Sequence variants of a minibinder against a DUF2750 protein

The target was a DUF2750 domain-containing protein from Gammaproteobacteria.

Target sequence: MSTSETNLSAFSQAVIAAGELWVLSADDEFVVVDSIEFEATDVMPLFSKQANAQALCIEDWASYQPVAVKLEEFFEEWLPSLDEDKVLVAIDLDENLVGEEIEAFTLAKQLAADDA

Starting binder sequence: LRRQIERIARDHRRAVARVLEALGGADSEAERRERLRELRAVFVRSVRRAFRAFADEPLDVVRYAYYRLFDYLVAVMAALGDPFERPDRRRSN

Backbone model:
Amino acid sequence: MSTSETNLSAFSQAVIAAGELWVLSADDEFVVVDSIEFEATDVMPLFSKQANAQALCIEDWASYQPVAVKLEEFFEEWLPSLDEDKVLVAIDLDENLVGEEIEAFTLAKQLAADDA
Amino acid sequence: LRRQIERIARDHRRAVARVLEALGGADSEAERRERLRELRAVFVRSVRRAFRAFADEPLDVVRYAYYRLFDYLVAVMAALGDPFERPDRRRSN
Repeated sequence: MSTSETNLSAFSQAVIAAGELWVLSADDEFVVVDSIEFEATDVMPLFSKQANAQALCIEDWASYQPVAVKLEEFFEEWLPSLDEDKVLVAIDLDENLVGEEIEAFTLAKQLAADDA
Repeated sequence: LRRQIERIARDHRRAVARVLEALGGADSEAERRERLRELRAVFVRSVRRAFRAFADEPLDVVRYAYYRLFDYLVAVMAALGDPFERPDRRRSN
């Protein structure tokens, strides 16, 4: 089993179990960063747990806060917005700003598969 | 594949129509909000059905099926005066 499949599957299963995922917010706006893998590409950090998101809210990011996104909200509003703007998602980005960057529909497909 | 997408889209439209009939009979703001939430729930169920049906297909097929369902719901919500809003984004420095 590849490391990529394990990371995405673990993220997806945690999100399904909780019924929600987490993003970072500032002033009613949601945080995106530059991709480390792809030129001219925005990436939105997504987290399976509030604590994972909160751990990044330090130093230059101290004014950011975790916000929960319900699974229904992700499929209805976030998925098409991210896809239309070609924004990737980084699943459970760590404190070294390392995380797998994938298309939003790749995550959505995994979520639908795991939500049996 | 095209037939399967069209069948899912037809079933989605039928489910939406049932909710719209109930919405037309709503007699309170609370009931209206519940019907609008139900409309969104129908969409999500249809999306999950499509994603399962096309689990072994390329991502482009899944994306196409999603937008067949989504574009219909967007049009319905706009006609009801309750269009979708997009999340605002902020770049990190």

All structures and binding outcomes described here came from computation, not from experiment.

Round 1 combined R48F, F51V and R52M in the binder's second helix, and predicted affinity was far lower. F51 had rested against target F75, F105, A108, K109 and A112, while R48 formed a salt bridge with target D115 and R52 made little contact. The variant could not be placed reliably on the target. Shrinking F51 was a plausible cause, but the mutations were not tested separately.

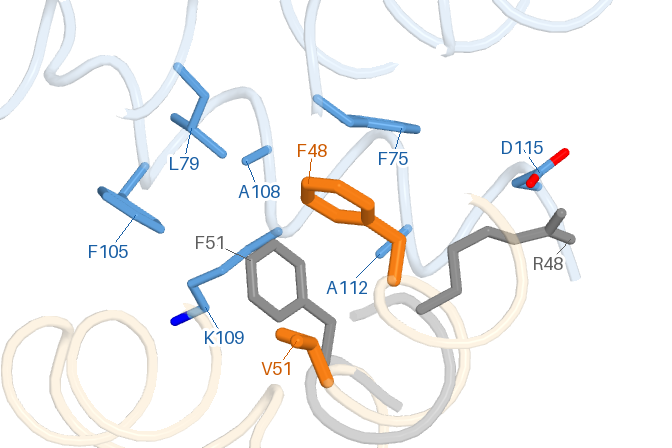
R48F and F51V near target F75, F105, K109 and D115, with old side chains gray, new ones orange and target residues blue. Only one of the repeated predictions is pictured each time, with dashes for its possible hydrogen bonds; the description keeps to bonds found in a majority of the models.

In round 2, Y66E in the third helix underperformed badly in silico. The tyrosine had hydrogen-bonded to the backbone of target F75 and lain against L79, P80 and F105. Glutamate kept only the F105 contact, and its charge was probably ill suited to this nonpolar patch.

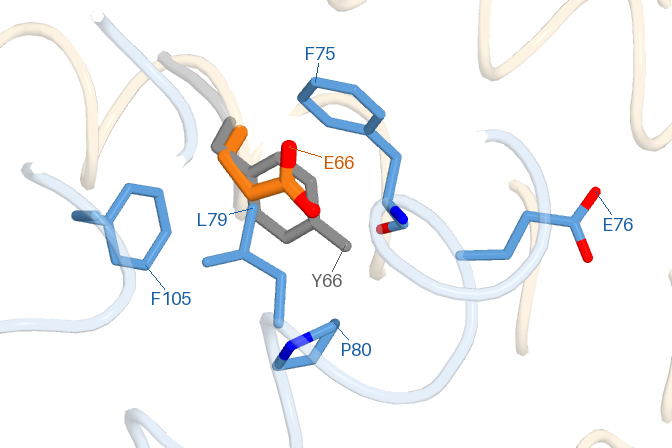
Y66E beside target F75, L79, P80 and F105.

Round 3 introduced E85R in the loop before the binder's strand, and it came out ahead in the prediction. Either side chain only grazed target E77, so the benefit may have come from replacing a negative charge with a positive one near an acidic surface. Farther along, binder N93 gained a hydrogen bond to the backbone of target D60, while binder R90 lost its salt bridge to target D27. E85R entered the parent sequence.

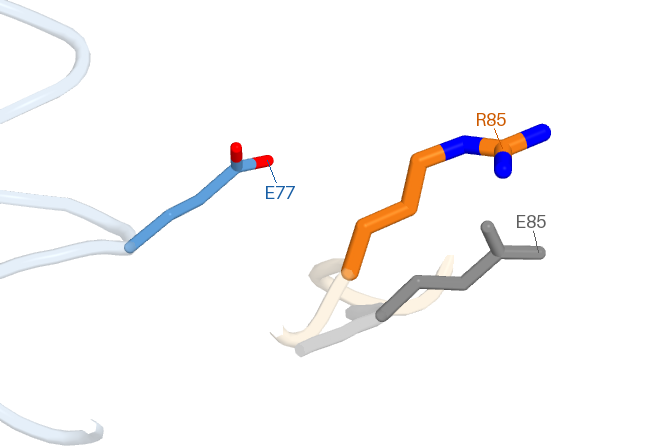
E85R with target E77.

F54Y, in the second helix, left predicted affinity about the same in round 4. Both rings barely reached target K109, and the added hydroxyl found no partner on the target. The mutation was not kept.

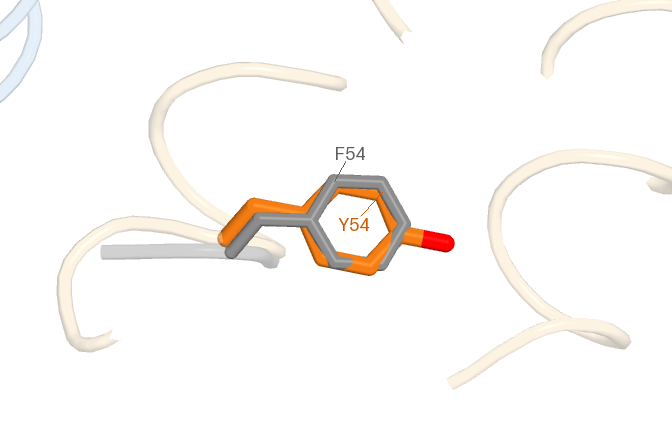
F54Y, with no target residue close enough to be drawn.

Round 5 placed D88F in the strand, and the variant fell far behind in the prediction. D88 had paired its backbone with that of target F30. With phenylalanine there was no dependable model of the complex, so the contacts could not explain why this side chain mattered.

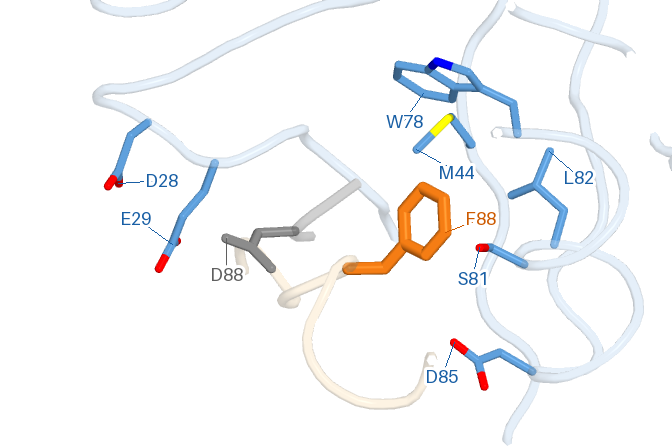
D88F with target E29, M44, W78 and L82.

The loop mutation P87S lowered predicted affinity in round 6. Proline had nestled against target F30 and W78, whereas serine held no stable contact, and the neighboring backbone bond between binder D88 and target F30 disappeared. The rigid proline ring probably both covered the aromatic residues and positioned the strand.

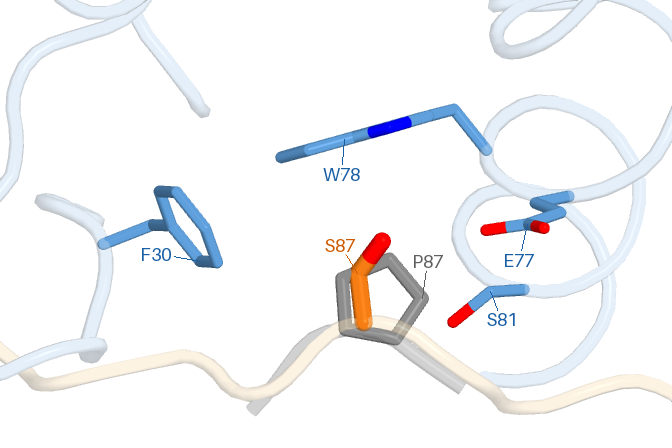
P87S near target F30, E77, W78 and S81.

Round 7 brought together R40G in the second helix, F70I in the third and R85K in the loop. The variant finished level with the parent sequence in the prediction and was set aside. Glycine gave up salt bridges to target E76 and E77, isoleucine retained the contact with target P80 and added E76, and lysine remained peripheral. Either those salt bridges contributed little or other changes offset their loss.

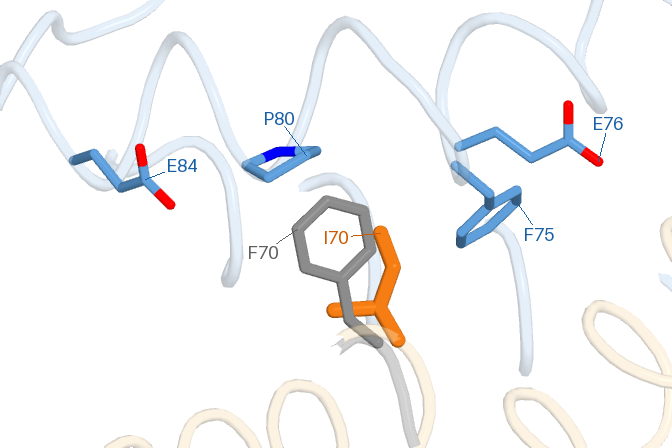
F70I beside target E76 and P80.

In round 8, F70D, R85P and R91F together underperformed in silico. Aspartate lost the contact with target P80, and proline had no lasting partner. F91 exchanged salt bridges to target D34 and D42 for a largely hydrophobic pocket including V32, M44, L82 and V87. Binder P87 and D88 both lost their hold on target F30, suggesting that the strand had shifted, although no single mutation could be blamed.

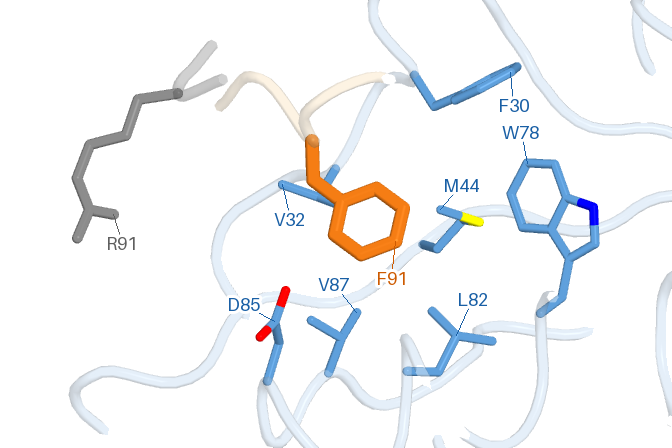
R91F among target V32, M44, L82 and V87, with the old binder laid onto the new pose.

Round 9 tested N93Y at the binder's C terminus, and predicted affinity was lower. Asparagine had hydrogen-bonded to target Y64 and the backbone of D60, while tyrosine merely brushed W61 and Y64. The smaller polar side chain appeared to fit better, even though binder S92 picked up hydrogen bonds in the variant.

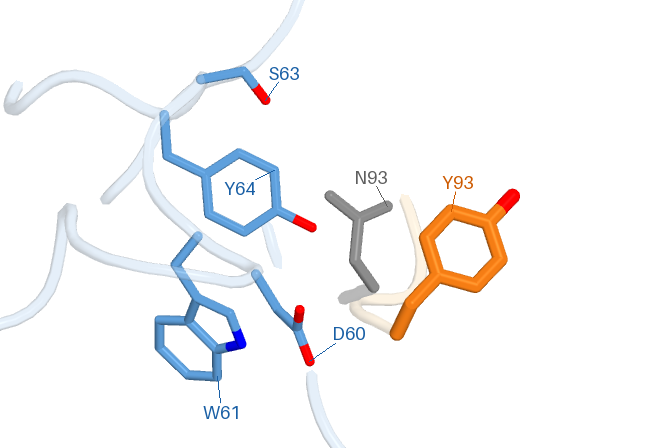
N93Y near target D60, W61 and Y64.

R91I, in the strand, came out behind in the prediction in round 10. The salt bridges to target D34 and D42 vanished, leaving only a glancing contact with V32, and binder D88 again lost its backbone pairing. Like round 8, this suggested that the acidic pair favored a positive side chain.

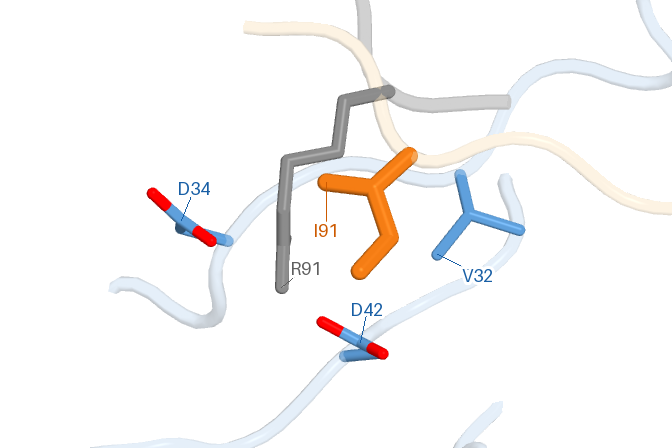
R91I with target V32, D34 and D42.

Round 11 joined F70I to F84I in the loop and R89S in the strand, giving lower predicted affinity. I70 still met target P80, but I84 lost most of the phenylalanine's contact with target E76 and E77. R89 had stretched across target V32 and M44, with a hydrogen bond to S81 and a salt bridge to D85. Serine was apparently too short to replace it, though its share of the loss was not isolated.

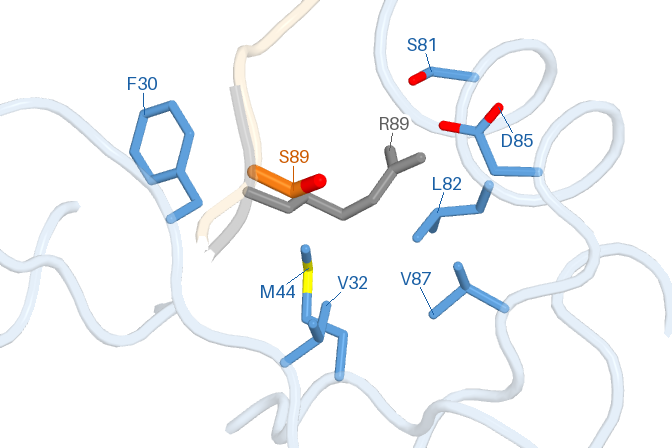
R89S near target V32, M44, S81 and D85.

In round 12, R48K, F84V and R89F outperformed the parent sequence in silico. K48 preserved the salt bridge to target D115 and added packing against F75 and A112, while V84 made little contact. F89 gave up the arginine's polar bonds but extended its packing to target W78, L82 and V87. Filling this pocket with an aromatic ring was a likely source of the gain, although only the combination was tested. All three mutations were carried forward.

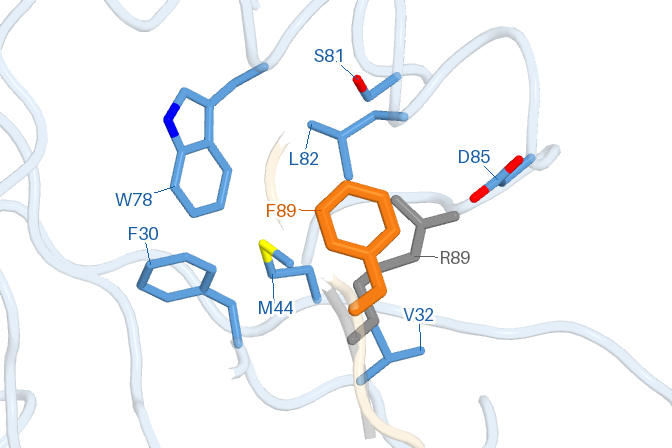
R89F among target V32, M44, W78 and L82.

Round 13 paired Y66R and Y67R in the third helix with R91K in the strand. Predicted affinity was much lower. R66 kept the tyrosine's packing but lost its hydrogen bond to target F75, and R67 let go of target P80, D83 and F105. Because K91 maintained the salt bridges to target D34 and D42, the missing tyrosines were the likelier cause.

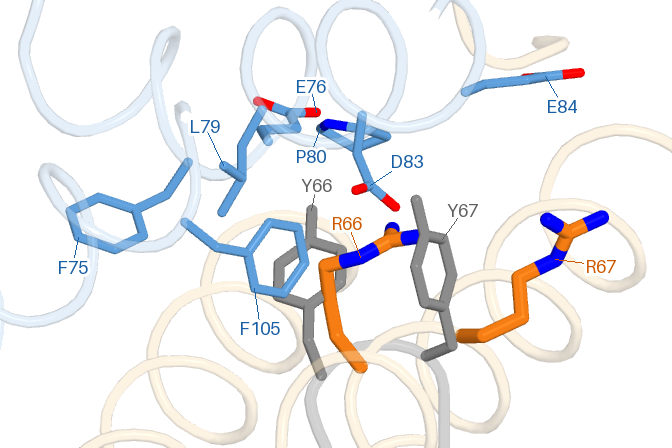
Y66R and Y67R beside target F75, P80, D83 and F105.

Round 14 restored the original loop glutamate with R85E, which underperformed in silico. Contact with target E77 remained marginal, but binder P87 and D88 lost their interactions with target F30. The result agreed with the charge effect inferred in round 3, and arginine stayed.

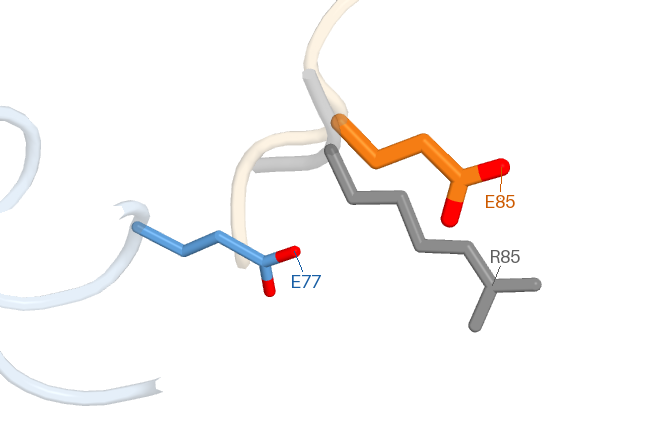
R85E with target E77.

With L73H in the third helix, predicted affinity was higher in round 15. Leucine had made no consistent contact, whereas histidine leaned on target E76 and hydrogen-bonded to it. This polar pairing may have outweighed the loss of a salt bridge between binder R63 and target E103. L73H joined the parent sequence.

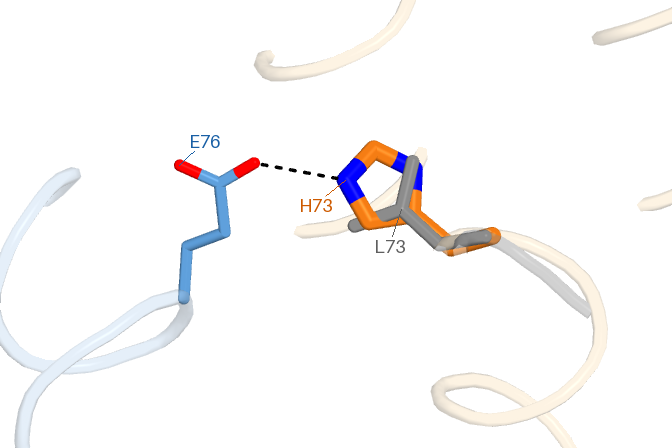
L73H with target E76.

In round 16, R52L in the second helix made no appreciable difference in silico. Leucine kept the contact with target A116 but could not reproduce the arginine's hydrogen bonds to the backbone of A112 and D115. Those bonds, near the end of the target chain, seemed to add little, and the parent sequence was retained.

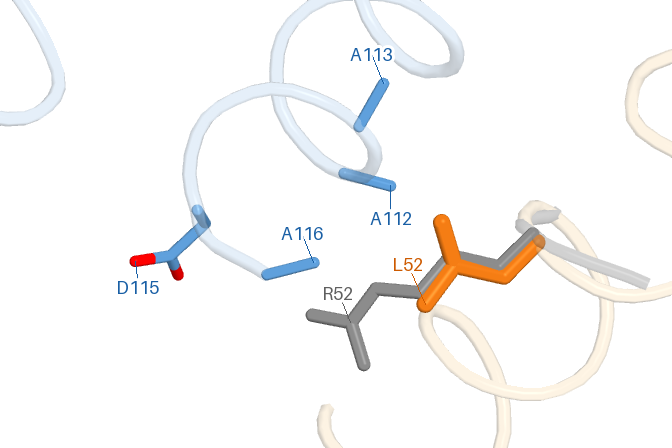
R52L near target A112, D115 and A116.

The best design was therefore that of round 15, carrying R48K, L73H, F84V, E85R and R89F. Its predicted affinity was far higher than that of the starting binder, and its interface was modelled with confidence.

Final binder sequence: LRRQIERIARDHRRAVARVLEALGGADSEAERRERLRELRAVFVRSVKRAFRAFADEPLDVVRYAYYRLFDYHVAVMAALGDPVRRPDFRRSN

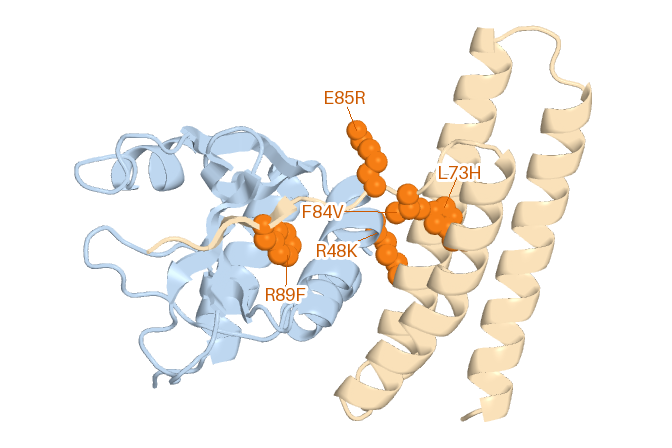
The final complex, with the target pale blue, the binder pale orange and side chains that differ from the start as orange spheres.

Overall, the predictions favored a binder that engaged two regions of this target. Against the helical face around target F75, L79, P80 and F105, they favored aromatic residues at binder positions 51, 66 and 67, with the clearest evidence for Y66. Beside that patch, a hydrogen-bonding histidine at 73 suited target E76, and either lysine or arginine at 48 paired with target D115.

Along the target strand containing F30 and V32, the predictions favored backbone pairing, with binder P87 and D88 left intact and a small polar residue at 93. The preferred arrangement placed an aromatic ring at 89 in the hydrophobic pocket, a positive side chain at 91 facing target D34 and D42, and another positive charge at 85. The changes to avoid were charged replacements for the interface tyrosines, glutamate at 85, serine at 87, bulky rings at 88 or 93, and hydrophobic residues at 91.